The target is a YlmC/YmxH family sporulation protein from Eubacteriales.

Target sequence: MERFSTLREKQVINICDGKCIGHVFDLVLDCHCGAVCALVVPGCSRLRSYLFGGGEDVVIPWNKVVKIGEDVILVELDHHTPMR

Starting nanobody, numbered sequentially along its chain: QVQLQESGGGLVQAGGSLRLSCAASGNHLPTENMGWYRQAPGKEREFVAAILKNGETAYADSVKGRFTISRDNAKNTVYLQMNSLKPEDTAVYYCASFSKGYWGQGTQVTVSS

Predicted structure:
Amino acid sequence: MERFSTLREKQVINICDGKCIGHVFDLVLDCHCGAVCALVVPGCSRLRSYLFGGGEDVVIPWNKVVKIGEDVILVELDHHTPMR
Amino acid sequence: QVQLQESGGGLVQAGGSLRLSCAASGNHLPTENMGWYRQAPGKEREFVAAILKNGETAYADSVKGRFTISRDNAKNTVYLQMNSLKPEDTAVYYCASFSKGYWGQGTQVTVSS
């Protein structure tokens, strides 16, 4: 069981490249069942070009969460290039 | 400031075993969330295994059941036991500290057929 306040303190790490994405600051819920559908993270290294083009948070589907540890959340994001 | 040094790489025949070590040194050495990655020539670096502060582990599907990550906190060392090695495991293996963003220099593993 994790409280959202505790979840928010954890670093989100993309295991594909080992880089920190940021910290969880919001959730996406399925209102039909009350389930968590995604984590929302602002990028640790978000590029200014995204902000100039209408910067957006990183939405990580729950099925991409690999492990939730004490101070990290490991996720698997297969394409992480900012040029998309 | 943490320095990570991999060792234990080398040449081994297919079906053989190796144990890699990643020794951490520096002015602050808490138990860390650690991982192993590998990079074959001309390919992107890929995730191999992770061990979290609480001892939980995760593995890439390609190595599950063959590789085991472990840690000796007294020695500040993380290990990767590699069994049933295949030629496709040939790569430079890197250890990393997730929380701190530190990477080792890498150790070459070559698996011959």
């Amino acid at each position: 069981m994790e409280r959202f306040s505790t979840l928010r303190e954890k670093q989100v790490i993309n295991i594909c490249d080992g880089k920190c994405i940021g910290h969880v600051f919001d959730l996406v819920l399925d209102c039909h069942c009350g389930a968590v559908c995604a984590l929302v993270v602002p990028g640790c290294s978000r590029l200014r070009s995204y902000l100039f083009g209408g910067g957006e948070d990183v939405v990580i589907p729950w099925n991409k969460v690999v492990k939730i540890g004490e101070d990290v959340i490991l996720v698997e994001l297969d394409h992480h290039t900012p040029m998309r | 400031q943490v320095q990570l040094q991999e060792s234990g790489g080398g040449l081994v025949q297919a079906g053989g075993s190796l144990r890699l070590s990643c020794a951490a040194s520096g002015n602050h050495l808490p138990t860390e969330n650690m991982g192993w990655y590998r990079q074959a020539p001309g390919k992107e670096r890929e995730f191999v295994a992770a061990i979290l502060k609480n001892g939980e582990t995760a593995y890439a599907d390609s190595v599950k059941g063959r590789f085991t990550i472990s840690r000796d906190n007294a020695k500040n060392t993380v290990y990767l036991q590699m069994n049933s090695l295949k030629p496709e495991d040939t790569a430079v293996y890197y250890c990393a500290s997730f929380s701190k963003g530190y990477w080792g220099q890498g150790t070459q593993v070559t698996v011959s057929s």

All structures here are computed rather than measured, so every effect on binding should be read as a prediction.

Round 1 makes p.Phe98Ser in the binder's CDR3, and predicted affinity decreases sharply from that of the starting design. Phe98 rests against target Ile13 and Gly18, whereas the serine variant cannot be placed reliably on the target. A small polar side chain probably leaves this nonpolar patch uncovered. The starting design stays.

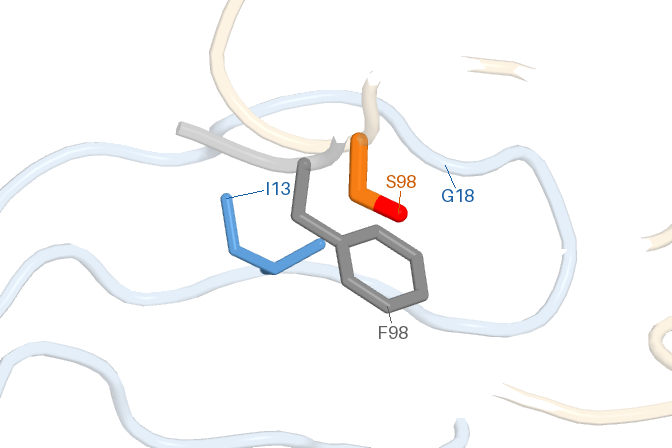
The p.Phe98Ser edit beside target Ile13 and Gly18, with the old side chain in gray, the new one in orange and target residues in blue. Dashes in these pictures mark polar contacts in a single prediction; the description keeps to bonds found in a majority of the models.

Round 2 tries p.Ser99Thr, also in CDR3, and the design ranks about the same. Ser99 only grazes target Gln11 and Val72, and threonine adds a similarly faint contact with Ile13. Its extra methyl group seems to gain little in this setting, and serine is kept.

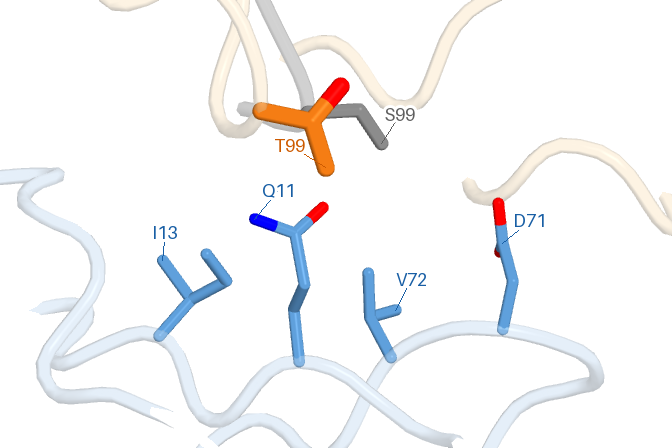
The p.Ser99Thr edit near target Gln11, Ile13, Asp71 and Val72.

Round 3 combines p.Asn33Tyr + p.Leu52Gln + p.Phe98Val and ranks far worse. In the starting design, Asn33 of CDR1 hydrogen-bonds to target Asp71 and lies against Val72, while Leu52 of CDR2 covers target Val72 and Leu74. The variant has no dependable binding geometry. It enlarges a hydrogen-bonding residue, makes a hydrophobic one polar and shortens the side chain over target Ile13. Any of these could be responsible, and none is retained.

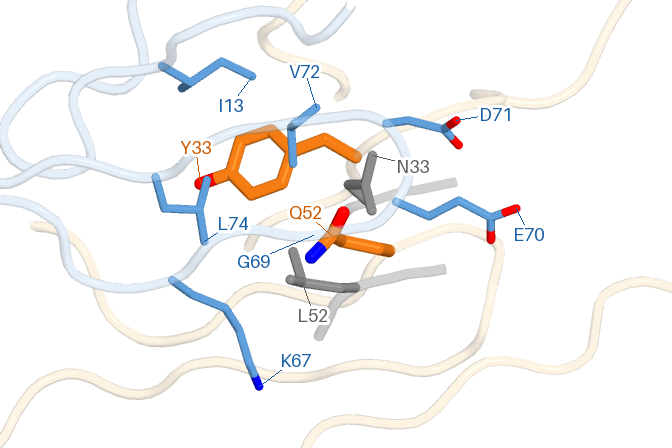
The p.Asn33Tyr + p.Leu52Gln edits, with target residues including Asp71, Val72 and Leu74.

Round 4 introduces p.Glu32Asn + p.Asn54Gly + p.Glu56Asp, and predicted affinity increases. Binder position 32, in CDR1, has no lasting target contact before or after. In CDR2, Gly54 brushes target Glu70, where asparagine had no steady partner. The shorter Asp56 lies against target Lys67 without the salt bridge that glutamate made. Binder Leu52 now reaches Lys67 too, while binder Lys53 loses its salt bridge to target Asp71.

The design thus improves despite giving up salt bridges, and the contacts do not fully explain why. Glycine may let the loop settle more comfortably, but no single edit can take the credit. All three are carried forward in the best design so far.

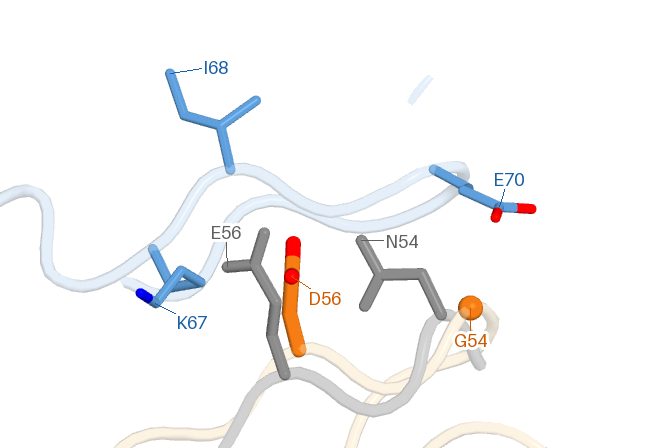
The p.Asn54Gly + p.Glu56Asp edits near target Lys67, Ile68 and Glu70.

Round 5 makes p.Leu52Trp, which is predicted to bind much worse than the best design so far. Leucine fits against target Lys67, Val72 and Leu74, and with tryptophan no convincing complex emerges. Both side chains are hydrophobic, so the likely problem is the size and shape of the rigid indole ring. Leu52 stays.

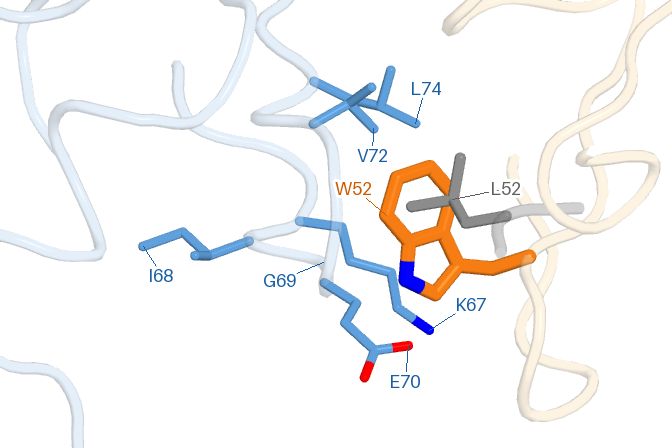
The p.Leu52Trp edit, with target residues including Lys67, Val72 and Leu74.

Round 6 tests p.Lys53Asp + p.Ala58Ile + p.Ser99Gly, and the variant underperforms in silico. Binder Lys53 sits loosely by target Glu70 and Asp71, so aspartate puts a negative charge close to an acidic loop. Ile58 packs against target Val66, which alanine hardly reached. Ser99 hydrogen-bonds to target Gln11 in the best design so far, but glycine lacks the hydroxyl and only skims Ile13. Repulsion and the missing bond plausibly outweigh the added packing, and the set is dropped.

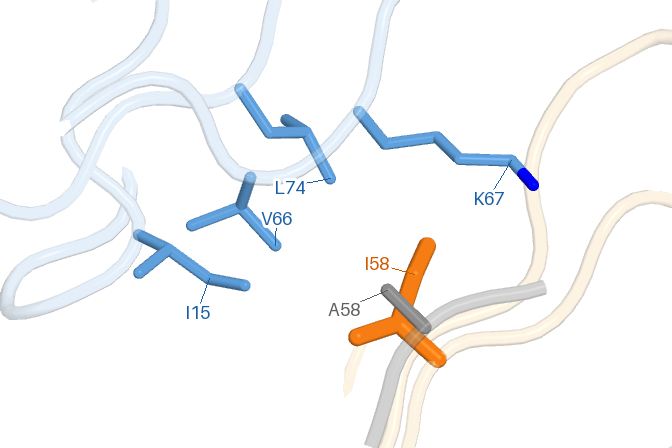
The p.Ala58Ile edit near target Ile15, Val66, Lys67 and Leu74.

Round 7 makes p.Phe98Leu, and this design ranks better. Leucine keeps the contact with target Ile13 and gives up the one the ring made with Gly18. Its binder neighbor Ser99 gains packing against Ile13, and in this design it has both the hydrogen bond to target Gln11 and a backbone-to-backbone bond with Gly18. A reasonable inference is that leucine covers the hydrophobic patch while leaving CDR3 room to lie close to the target. Leu98 joins the best design so far.

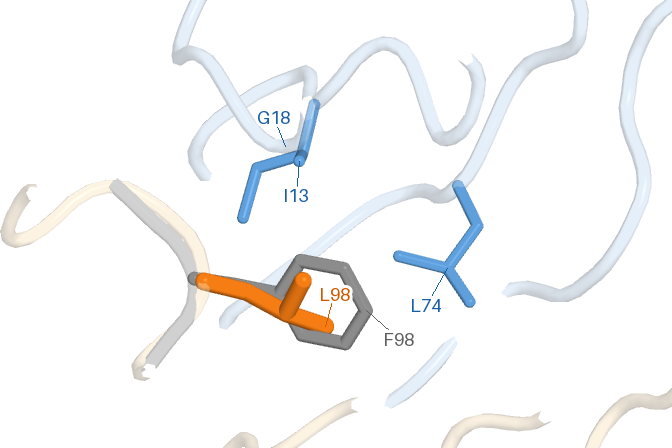
The p.Phe98Leu edit beside target Ile13, Gly18 and Leu74.

Round 8 returns to p.Ser99Thr, and predicted affinity decreases. Threonine touches target Gln11 but loses serine's hydrogen bond to it, along with the Ile13 packing and the backbone bond to Gly18. Binder Leu98 also comes away from Ile13. This edit was neutral in round 2, when Ser99 was scarcely engaged, which suggests that a branched side chain becomes costly once the loop fits closely. Ser99 is retained.

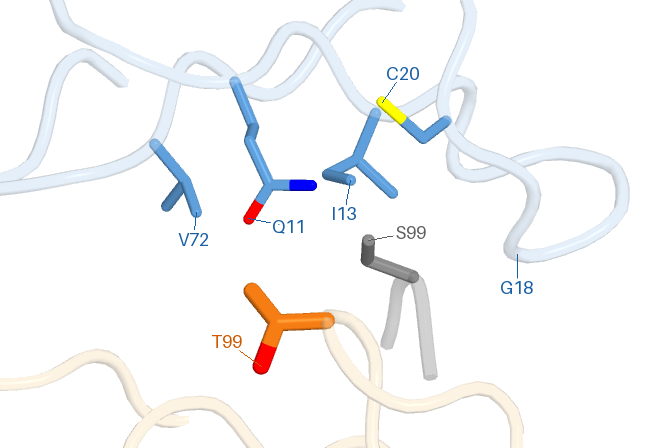
The p.Ser99Thr edit among target Gln11, Ile13, Gly18, Cys20 and Val72.

Round 9 tries p.Lys53Asn, leaving predicted affinity essentially unchanged. Lysine lies against target Asp71, and asparagine preserves that contact and adds a hydrogen bond. A positive charge therefore seems unnecessary here. The new bond may do little more than replace bonds to water, and Lys53 stays.

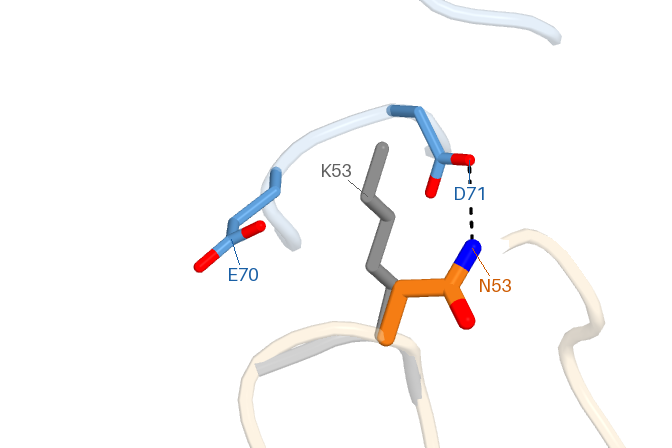
The p.Lys53Asn edit beside target Glu70 and Asp71.

Round 10 brings together p.Lys53Thr + p.Gly54Tyr + p.Leu98Arg and is predicted to bind far worse. The replaced residues meet target Asp71, Glu70 (lightly) and Ile13, respectively, while the variant's placement is too uncertain to assign contacts. Charged arginine over nonpolar Ile13 is a natural suspect, although its effect cannot be separated from the CDR2 edits. All three are discarded.

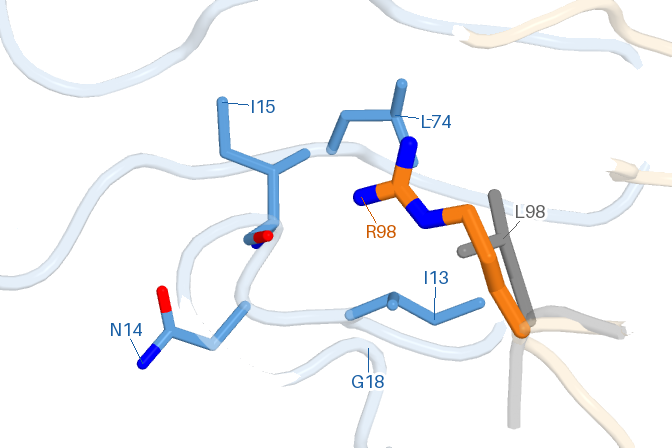
The p.Leu98Arg edit, overlaid on the earlier design's pose, near target Ile13, Ile15, Gly18 and Leu74.

Round 11 applies p.Ala50Tyr + p.Gly54His + p.Ser99Thr, and the result ranks much worse. In CDR2, Tyr50 firms up alanine's faint contact with target Leu74, and His54 only grazes Glu70, as glycine did. Framework Tyr37 gains packing with target Asp17 and Gly18, and binder Asp56 forms a salt bridge to Lys67.

Against these gains, Thr99 trades serine's contacts for a backbone hydrogen bond to target Gln11 and packing with Val72. Binder Leu52 loses Val72, and binder Thr57 loses its backbone hydrogen bond to target Lys67. The added bulk may shift both loops out of their preferred fit. The best design so far is unchanged.

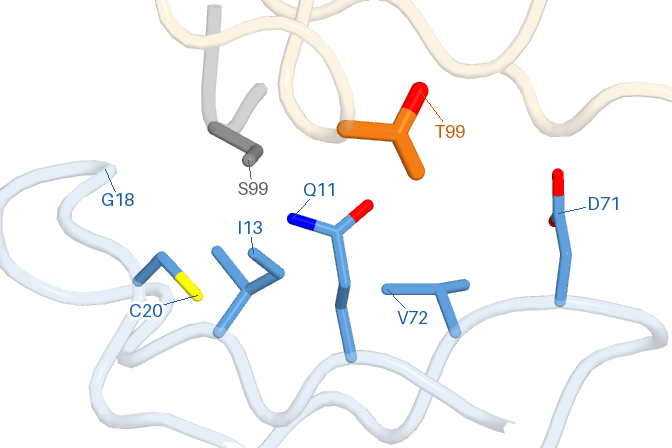
The p.Ser99Thr edit, with target residues including Gln11, Ile13, Gly18 and Val72.

Round 12 makes p.Ala50Leu + p.Lys53Arg + p.Gly54Tyr, and predicted affinity decreases. Each new side chain finds a target partner: Leu50 meets Ile15 and Leu74, Arg53 forms a salt bridge with Asp71, and Tyr54 lies along Glu70 and Asp71. Binder Tyr37 and Ser99 also pick up target Asp17 and Cys20, respectively. However, binder Asn33 loses its packing with target Val72, and target Lys67 loses both the Leu52 contact and the Thr57 backbone bond. The new contacts may be displacing more valuable ones, and the edits are not kept.

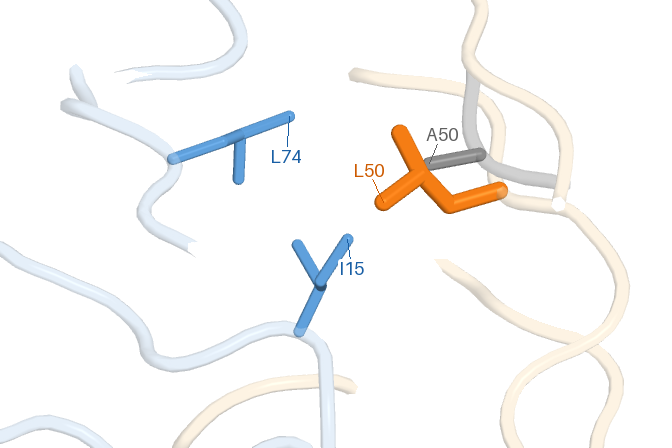
The p.Ala50Leu edit beside target Ile15 and Leu74.

Round 13 tests p.Thr57Ile in CDR2, and the ranking hardly moves. The hydrogen bond to target Lys67 survives, as is reasonable for a bond made through the binder's backbone, although binder Leu52 no longer packs against that lysine. Threonine's hydroxyl appears dispensable, but isoleucine offers no advantage and Thr57 remains.

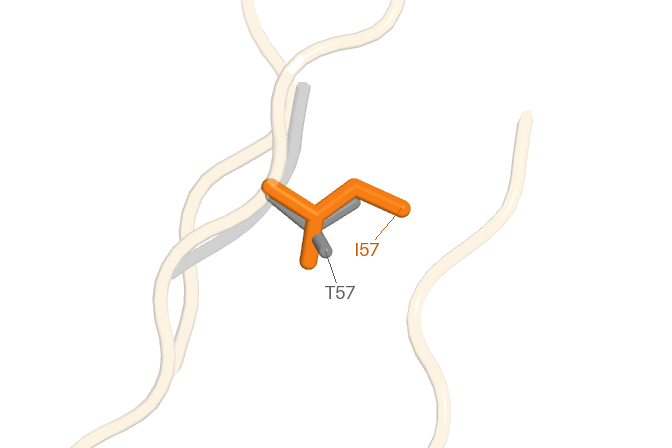
The p.Thr57Ile edit, with no target residue near enough to be drawn.

Round 14 introduces p.Leu98Trp, which underperforms in silico by a wide margin. Tryptophan reaches beyond target Ile13 to Gly18 and Leu74. Meanwhile, binder Ser99 loses its hydrogen bond to target Gln11, its packing with Ile13 and its backbone bond to Gly18. The large ring apparently gains surface by pushing its neighbor out of position, so a side chain has to be judged together with the loop around it. Leu98 stays.

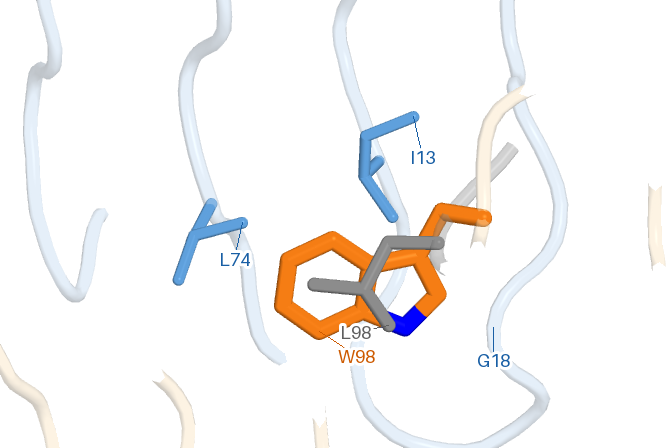
The p.Leu98Trp edit beside target Ile13, Gly18 and Leu74.

Round 15 combines p.Leu52Ile + p.Thr57Glu + p.Leu98Gly, and predicted affinity decreases steeply. No reliable complex is modeled. Isoleucine changes the branching next to target Val72 and Leu74, glutamate adds charge at the residue bonded to target Lys67, and glycine removes the side chain covering target Ile13. The last change echoes round 1, but the individual effects are unresolved. None is carried forward.

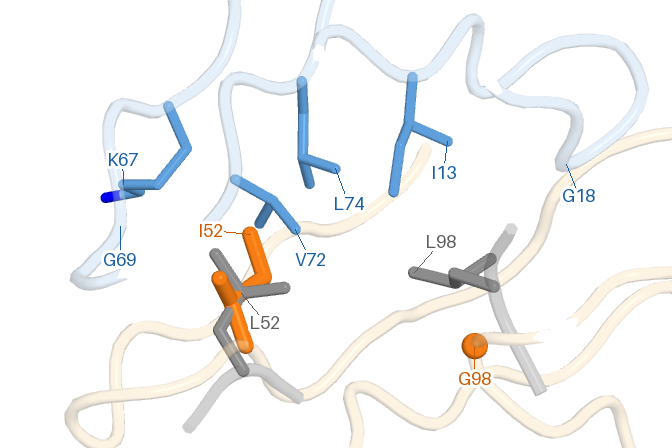
The p.Leu52Ile + p.Leu98Gly edits, overlaid on the earlier design's pose, near target Ile13, Lys67, Val72 and Leu74.

Round 16 tries p.Gly54Asn + p.Leu98Phe + p.Ser99Thr and is predicted to bind worse. Asn54 skims target Gly69 and Glu70, and Phe98 again covers Ile13 and Gly18. Binder Tyr37 gains contact with target Asp17, as does binder Lys53 with Glu70. Yet Thr99 keeps only a light touch on target Gln11, and binder Thr57 loses its backbone bond to Lys67. The outcome agrees with rounds 7 and 8, while the role of position 54 stays uncertain. The set is rejected.

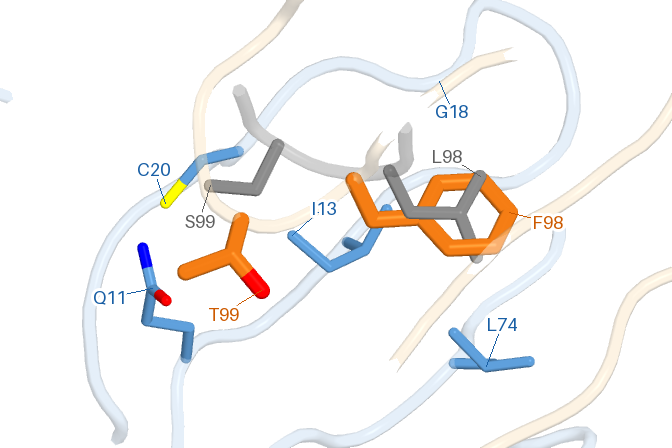
The p.Leu98Phe + p.Ser99Thr edits among target Gln11, Ile13, Gly18, Cys20 and Leu74.

Round 17 makes p.Leu52Ser + p.Asp56Trp + p.Ala58Ser, and the design ranks far worse. Its position on the target is poorly defined, so only the old contacts offer clues. Ser52 removes hydrophobic cover from target Val72 and Leu74, Trp56 puts a bulky ring where an acid met target Lys67, and Ser58 adds polarity near target Val66. Each could contribute, and the best design so far stands.

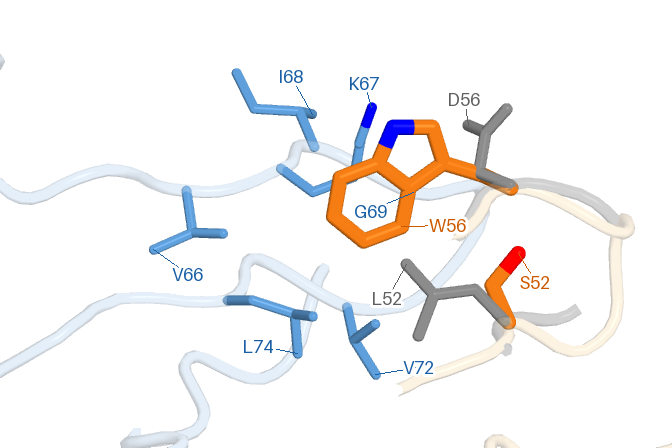
The p.Leu52Ser + p.Asp56Trp edits, overlaid on the earlier design's pose, near target Val66, Lys67, Val72 and Leu74.

Round 18 tests p.Leu52Tyr, with a large decrease in predicted affinity. Leucine's fit against target Lys67, Val72 and Leu74 gives way to a model with no trustworthy binding arrangement. Together with round 5, this suggests that the site suits a compact aliphatic side chain and accommodates large aromatic ones poorly. Leu52 is kept.

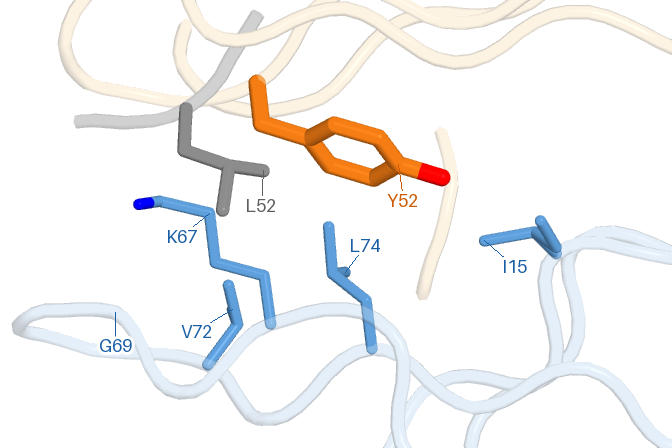
The p.Leu52Tyr edit, with target residues including Lys67, Val72 and Leu74.

The best design overall is the one from round 7, carrying p.Glu32Asn + p.Asn54Gly + p.Glu56Asp + p.Phe98Leu. It ranks far better than the starting nanobody, and its interface is predicted with confidence.

Final sequence: QVQLQESGGGLVQAGGSLRLSCAASGNHLPTNNMGWYRQAPGKEREFVAAILKGGDTAYADSVKGRFTISRDNAKNTVYLQMNSLKPEDTAVYYCASLSKGYWGQGTQVTVSS

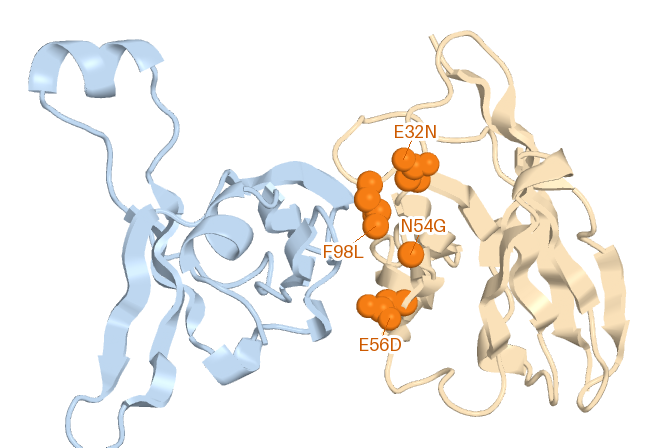
The whole final complex, with the target in pale blue, the binder in pale orange and side chains that differ from the start as orange spheres.

The predictions favor a binder that covers the target's hydrophobic Ile13, Ile15, Val72 and Leu74 while preserving the hydrogen bonds around them. In the binder's framework, aromatic Tyr37 and Phe47 cover Ile15, and Tyr37 bonds to the backbone of target Ile15 and Gly18. In CDR1, Asn33 bonds to target Asp71 and rests on Val72. These roles come from the modeled contacts, since the framework pair is never edited and Asn33 never alone.

The clearest preferences are for leucine at binder positions 52 and 98 and for a small serine at 99, which engages target Gln11, Ile13 and Gly18. Binder position 53 accepts lysine or asparagine beside the target's acidic loop. Position 57 bonds to target Lys67 through its backbone and accepts threonine or isoleucine. Binder Asn32, Gly54 and Asp56 are favored as a group.

The predictions argue against tryptophan or tyrosine at binder position 52, serine or tryptophan at 98, and threonine at 99 once that residue is closely engaged. With less certainty, because the evidence comes from combined edits, they also disfavor an acid at 53 and bulky side chains at 50 and 54. On this surface, moderate hydrophobic side chains that leave neighboring hydrogen bonds intact are expected to bind better than larger ones that touch more of the target.